Antibody Fv edits against a Micrococcales DUF985 domain-containing protein

Target, the DUF985 domain-containing protein: MRTAEQIIAELKMKPIPGEGAWFVEGPRTQELSSILVLLTSAADGFSAMHQLEIDEGWQWLEGAPAALLRLKESPRRNHGTLTLLSAQRRQMLVRRGVWQGAATMGDWTLLSCWCSPAYRPQHFTLGERDDLTGKFPEYAAEIAALTRP

Starting Fv: VH: EVQLQESGPSLVKPSQTLSLTCSVTGDSILFVSWSWIRKFPGNKLEYMGYISDSGMKNYHPSLKSRISITRDTSKNQHYLQLSSVTTEDTATYYCANRYLDYWGEGTLVTVSA VL: DIVLTQSPATLSVTPGDSVSLSCRASQSVFLGLHWYQQKSHESPRLLIKYAEDLDSGIPSRFSGSGSGTDFTLSINSVETEDFGMYFCQQDFNKPKTFGGGTKLEIK

Modelled complex:
Amino acid sequence: MRTAEQIIAELKMKPIPGEGAWFVEGPRTQELSSILVLLTSAADGFSAMHQLEIDEGWQWLEGAPAALLRLKESPRRNHGTLTLLSAQRRQMLVRRGVWQGAATMGDWTLLSCWCSPAYRPQHFTLGERDDLTGKFPEYAAEIAALTRP
Amino acid sequence: EVQLQESGPSLVKPSQTLSLTCSVTGDSILFVSWSWIRKFPGNKLEYMGYISDSGMKNYHPSLKSRISITRDTSKNQHYLQLSSVTTEDTATYYCANRYLDYWGEGTLVTVSA
Amino acid sequence: DIVLTQSPATLSVTPGDSVSLSCRASQSVFLGLHWYQQKSHESPRLLIKYAEDLDSGIPSRFSGSGSGTDFTLSINSVETEDFGMYFCQQDFNKPKTFGGGTKLEIK
């Protein structure tokens, strides 16, 4: 089984600015964009909590399962969900406006992520620990694990 | 189907080295991480460590100075050595696979003078 | 090390009762919490992986729930074959650790 370092070198992956984890560009049009993402167990290897102004699909490809945290603000009640992405549950759509973050449950997880419309940097907002914990107190521990000081 | 069987002495004297063998059938030792776990009197389980499919080793910090896990891929076997044993090392010892969903039958090792 | 605290330590029940066993982690293990059964003179048997996923061949009366730090194993209508020890185990952080166990015994 390949190591995370071998995969990064093999696919020529780069760090994702702000978010963490590793990526490489995939197919892109004006309506659709994609990347491959590698989550690792290192401190810089998780996908920090962030929010997009566009929809993003997550697709598990290989490796350990990944835990995907989704936190949704709602006028009636804020709520969150942890979902396991794996060979048994490969895909998840995260709708725009939903906070999202992910960690591998093992040494590494390789994923494909797709955005519609095509991703641009102005769509991205990095979550802040204290702000998210205030809005979602029942997930304080998970938010701490999926944010950087 | 994967089968694991522990073997070795059931009685070890204090200060000696406990040595156990795990024999694996139905799978290749080269492609699976193998673990050792022990269960003390009183039902306490302790994960002792593993050897990975690449041969890398990881040990519980409390055992690091006394434990060695090795393997022989040509024999489909992996081995536990625990040095300087005391009566507190009396336990049932299990080998298991990477995901801890296949366990050997376990072997009781008593450390007694 | 992540400490897993199981409660109650012992649960005495009559066949047919439904029960819940608790496992609490000292820090979040996300979904990396697994449940094992060990009957007298047997090896541990995996029941539930990743908090709620039943292992192959496990009866549907067993279910798991929870995430993060609080996890529950439920047995709907306990059968005589279910008596024994139940352990939770985490593998999110190294070293892998087990809970102290819950003994399910006949009343």

All structures and binding effects described here were computed, not measured.

Mutant 1. L:S28K changed a CDR-L1 serine (H: and L: mark the binder's heavy and light chains, each numbered sequentially; unprefixed residues are the target's). In the starting design, the initial reference, it lay against helix residues A141 and E142 and hydrogen-bonded to E142. The edit was predicted to destabilize the complex severely, and no reliable pose emerged. Lysine complements glutamate in charge but may be too long for serine's close approach.

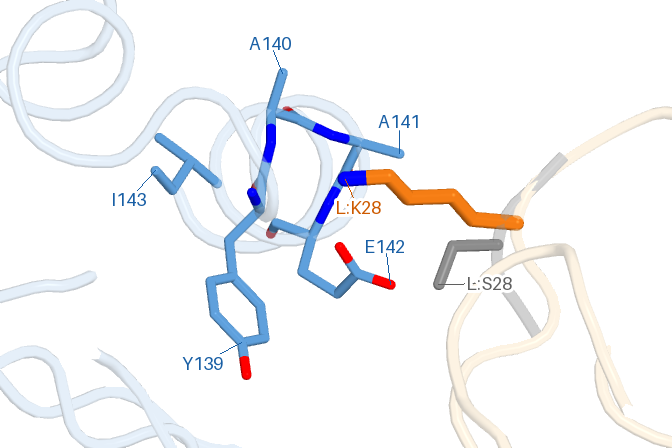
L:S28K on the reference pose near A141 and E142, with the old side chain gray, the new one orange and target residues blue. Dashes in these pictures mark polar contacts in a single prediction; the description keeps to bonds found in a majority of the models.

Mutant 2. H:R98Q+L:F30D replaced a CDR-H3 arginine that grazed M1 and a CDR-L1 phenylalanine that contacted A67, L82, M105, E142, A145 and L146. The predicted effect was strongly negative, with the binding mode unresolved. Aspartate would put a charge in a mostly nonpolar patch beside acidic E142, although the heavy-chain edit may also have contributed.

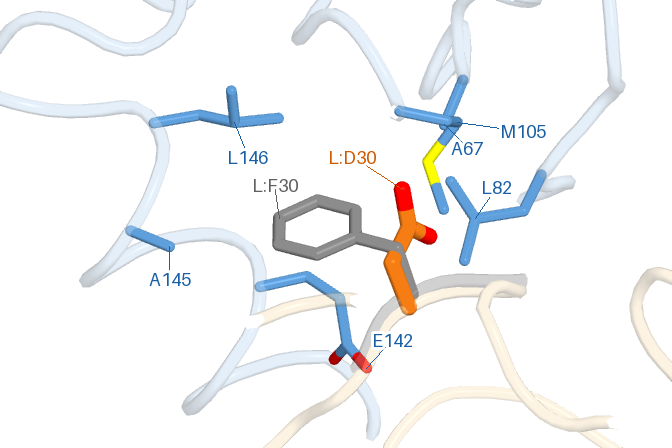
L:F30D on the reference pose, with A67, L82, M105, E142, A145 and L146.

Mutant 3. H:R98I+L:F30Y revisited the arginine near M1 and the phenylalanine between the target's strands and helix. It underperformed badly in silico and could not be placed reliably. The patch may have no room for tyrosine's hydroxyl, but the two edits could not be separated.

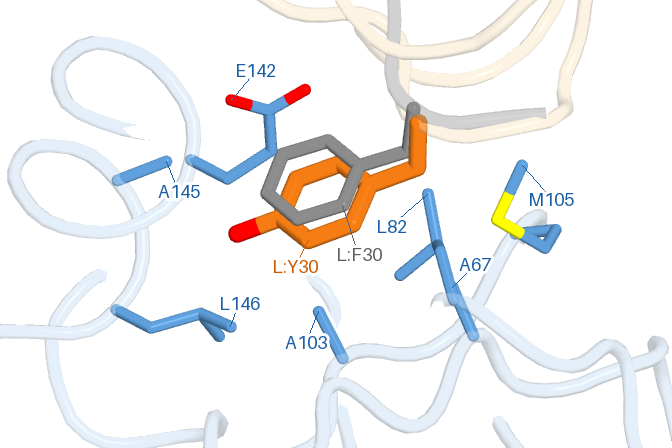
L:F30Y with surrounding target residues, including A67, L82, M105 and L146.

Mutant 4. L:G32V added a side chain at a CDR-L1 glycine that only brushed M105. This was expected to reduce affinity sharply, and the pose became uncertain. Branched valine may have crowded the interface or disfavored a backbone shape that glycine allows.

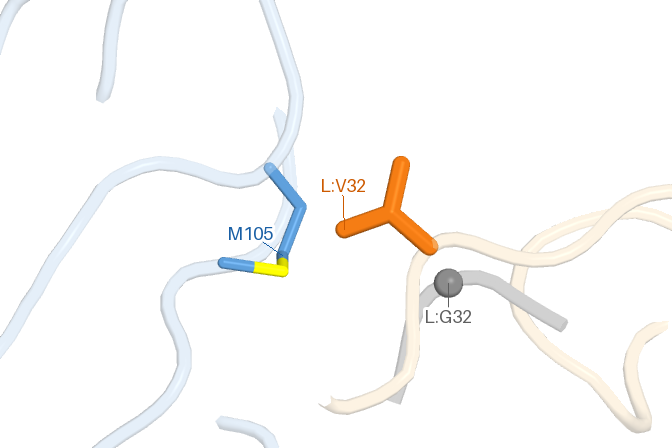
L:G32V beside M105.

Mutant 5. L:F30V+L:L31I altered neighboring CDR-L1 residues: the phenylalanine in the nonpolar patch and a leucine resting on strand residues L82, T83 and L84. The pair was predicted to destabilize the complex greatly, leaving no dependable pose. Both replacements are hydrophobic, so lost ring surface or branching close to the backbone was the likelier cause.

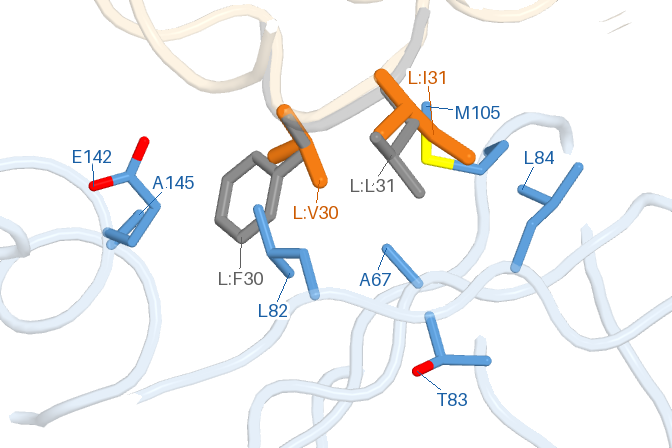
L:F30V+L:L31I on the reference pose, near A67, L82, T83, L84 and M105.

Mutant 6. L:Y50Q replaced the CDR-L2 tyrosine lying on P65 and L84. The predicted effect was heavily negative, and the new contacts could not be established. Aromatic rings stack well on proline, and flexible, polar glutamine probably could not supply that flat surface.

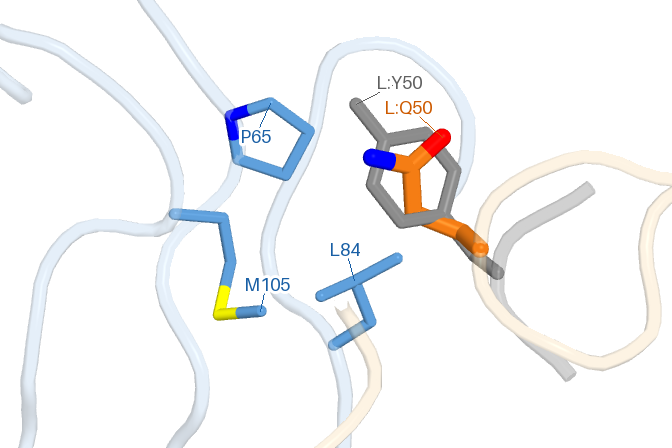
L:Y50Q with P65, L84 and M105.

Mutant 7. L:F30Y+L:D91M changed the phenylalanine in the nonpolar patch and a CDR-L3 aspartate at the edge of M105. The mutant underperformed by a wide margin in silico, without a settled pose. A second loss with L:F30Y, under a different partner edit, strengthened the suspicion against the hydroxyl without proving it.

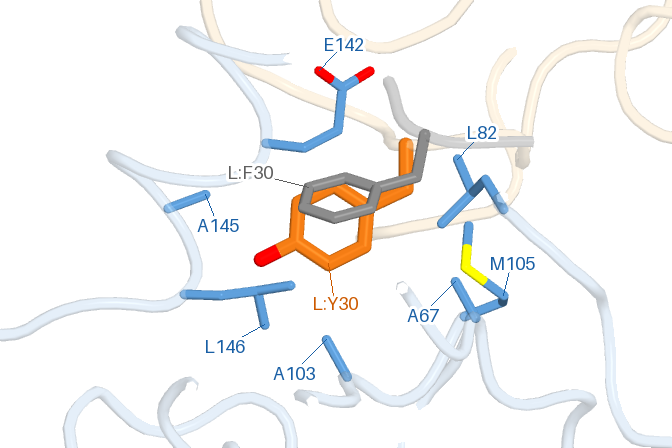
L:F30Y among A67, L82, M105, E142, A145 and L146.

Mutant 8. L:G32L returned to the glycine skirting M105. A large reduction in affinity was expected, and no trustworthy pose was found. Leucine branches farther from the backbone than valine, which suggested a problem with added bulk or glycine's removal in general.

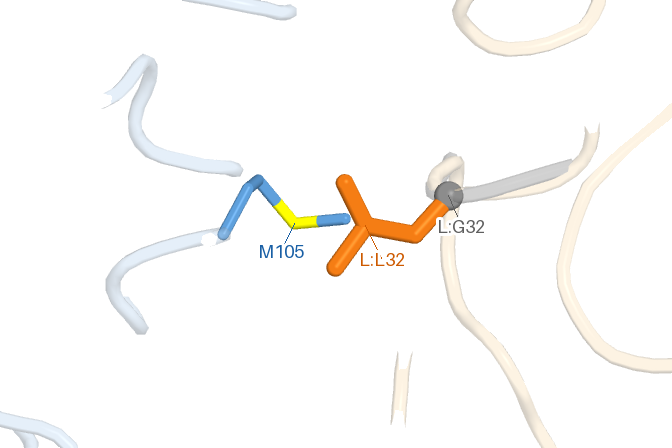
L:G32L on the reference pose beside M105.

Mutant 9. L:S28G+L:G32Y edited the serine bonded to E142 and the glycine near M105. The predicted effect was steeply negative, with the Fv's placement uncertain. Losing the hydroxyl, adding a bulky ring, or both could have been responsible.

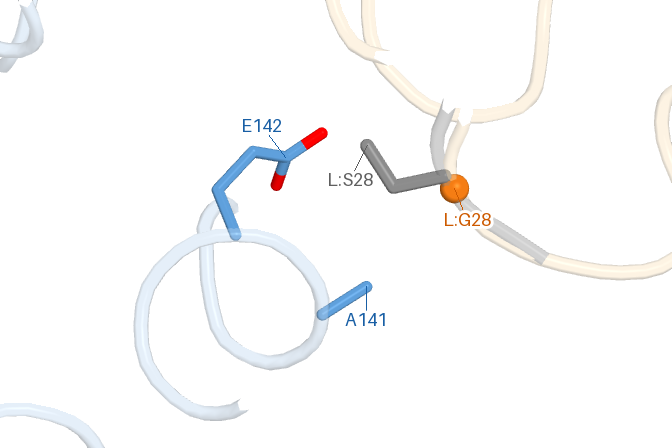
L:S28G on the reference pose, with A141 and E142.

Mutant 10. L:S28R+L:G32S changed the same residues, which faced A141 and E142, and M105, respectively. It was predicted to destabilize the complex substantially and gave no reliable pose. Arginine may have shared lysine's length problem, so this did not establish whether a residue as small as serine could replace the glycine.

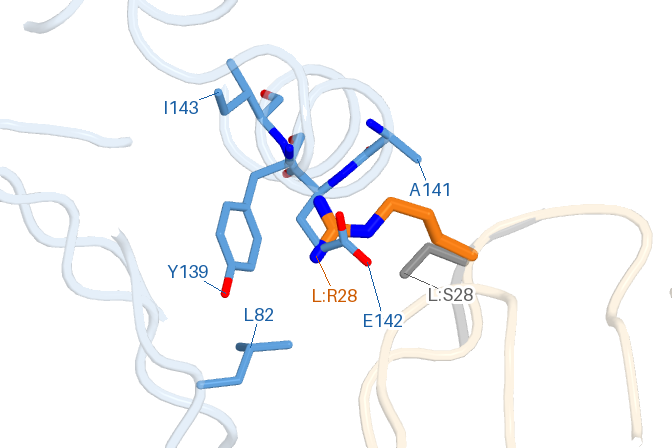
L:S28R on the reference pose near Y139, A141, E142 and I143.

Mutant 11. L:L31F replaced the leucine on L82, T83 and L84. The edit was predicted to stabilize the complex greatly, and this mutant became the reference. Phenylalanine kept those contacts and also reached A67 and M105. Its broad ring probably filled out the nonpolar patch shared with L:F30, which the smaller isoleucine of mutant 5 would be less able to do.

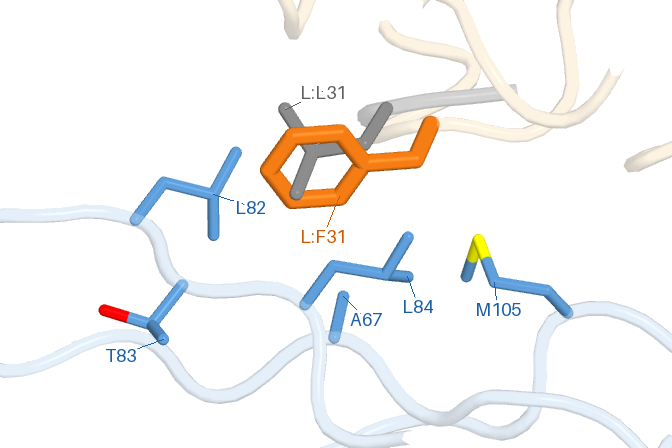
L:L31F with A67, L82, T83, L84 and M105.

Mutant 12. H:Y99D+L:Y50E replaced a CDR-H3 tyrosine that grazed D107 and the CDR-L2 tyrosine, which now rested on P65 and M105. Affinity was expected to fall steeply, and the pose was unresolved. Removing the L:Y50 ring had been costly before, and an aspartate near D107 may have added repulsion.

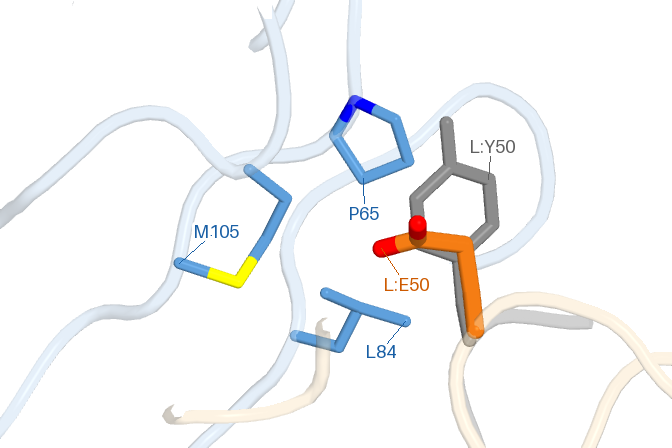
L:Y50E on the reference pose, with P65, L84 and M105.

Mutant 13. L:D53W+L:F92H changed a CDR-L2 aspartate in marginal contact with L84 and Q88, and a CDR-L3 phenylalanine lying against M105. It underperformed the reference in silico. Tryptophan contacted P65, S86, A87 and Q88, and L:E52 gained contact with L84, but histidine only skimmed M105. The weakened methionine contact may have outweighed the gains, or tryptophan itself may have fitted poorly.

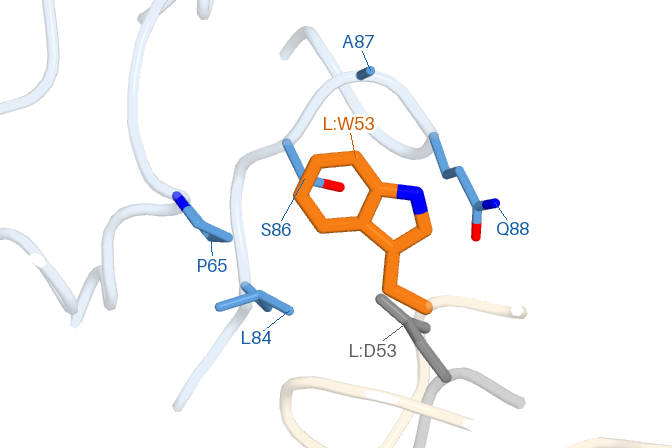
L:D53W with P65, L84, S86, A87 and Q88.

Mutant 14. H:Y99G+L:D53I replaced the tyrosine at the fringe of D107 and the aspartate bordering L84 and Q88. The predicted effect was positive, and both edits joined L:L31F in the reference. Isoleucine settled against L84 and Q88, while glycine made no lasting target contact. L:E52 gained contact with L84, and L:S28 lost its contact with A141. A nonpolar side chain plausibly suited L84 better than a charge did, but neither edit was tested alone.

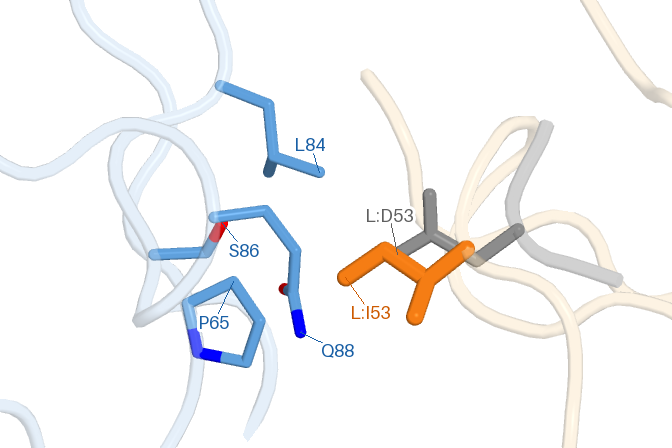
L:D53I with P65, L84, S86 and Q88.

Mutant 15. H:V32R+L:N93T changed residues in CDR-H1 and CDR-L3 that had no persistent contact with the target. The predicted effect was essentially neutral, and the reference was kept. Neither new side chain engaged the target, which likely explained the indifference.

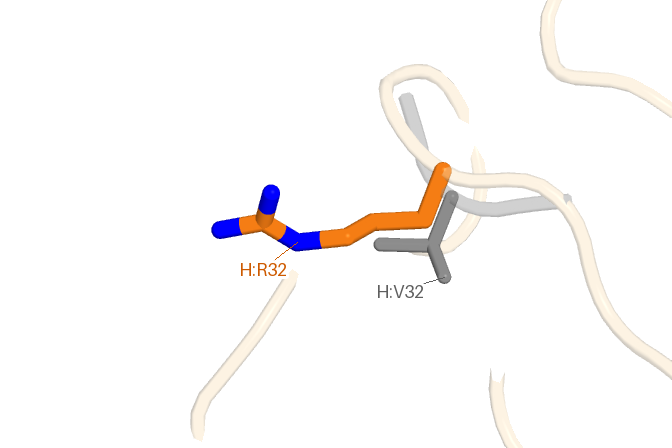
H:V32R, with no target residue close enough to be drawn.

Mutant 16. L:S28R replaced the serine that still hydrogen-bonded to E142. It was expected to reduce affinity greatly, even though arginine contacted A141 and E142 and formed a salt bridge with E142. These contacts did not explain the loss. As with lysine, accommodating a long, flexible side chain may have cost more than charge pairing returned.

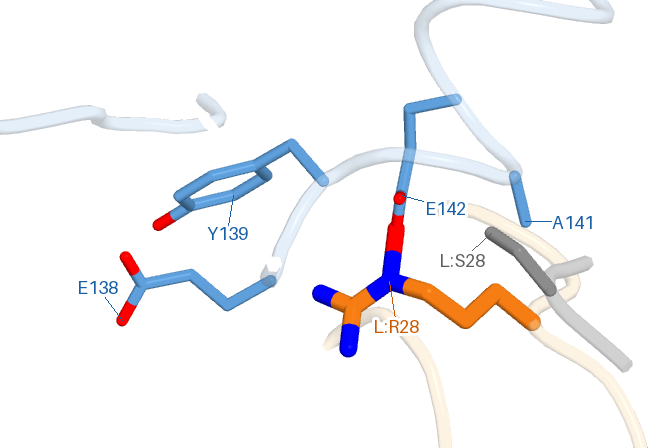
L:S28R with E138, Y139, A141 and E142.

The best design was mutant 14, carrying L:L31F+L:D53I+H:Y99G. It far outperformed the starting Fv in silico, and its interface was predicted with confidence.

Final Fv: VH: EVQLQESGPSLVKPSQTLSLTCSVTGDSILFVSWSWIRKFPGNKLEYMGYISDSGMKNYHPSLKSRISITRDTSKNQHYLQLSSVTTEDTATYYCANRGLDYWGEGTLVTVSA VL: DIVLTQSPATLSVTPGDSVSLSCRASQSVFFGLHWYQQKSHESPRLLIKYAEILDSGIPSRFSGSGSGTDFTLSINSVETEDFGMYFCQQDFNKPKTFGGGTKLEIK

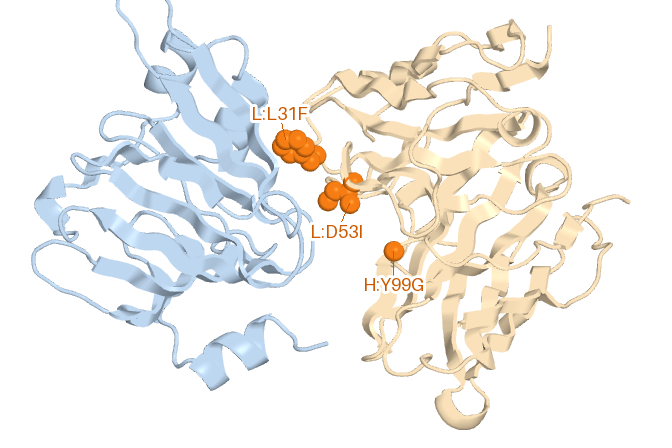
The whole final complex, with the target pale blue, the binder pale orange and side chains that differ from the start as orange spheres.

The predictions favored a light-chain interface built on aromatic rings. L:F30 and L:F31 covered the nonpolar patch around A67, L82 and M105, extending to A145 and L146 on one side and L84 on the other. Phenylalanine at L:31 was the only gain traced to a single edit. L:Y50 covered P65 and M105, and L:F92 also met M105. At the rim, the favored design had a small hydrogen-bonding serine at L:28 for E142, an aliphatic isoleucine at L:53 for L84 and Q88, and framework L:S67 against L82. It also had modelled salt bridges from L:E52 to R89 and from H:R98 to D107.

The predictions argued against long basic residues at L:28, bulk in place of L:G32, and polar or charged replacements for L:Y50. Every mutant that altered L:F30 or L:F92 also fared worse, though always alongside another edit. Close nonpolar fit was favored over added charge, and extra contacts alone did not ensure better predicted binding.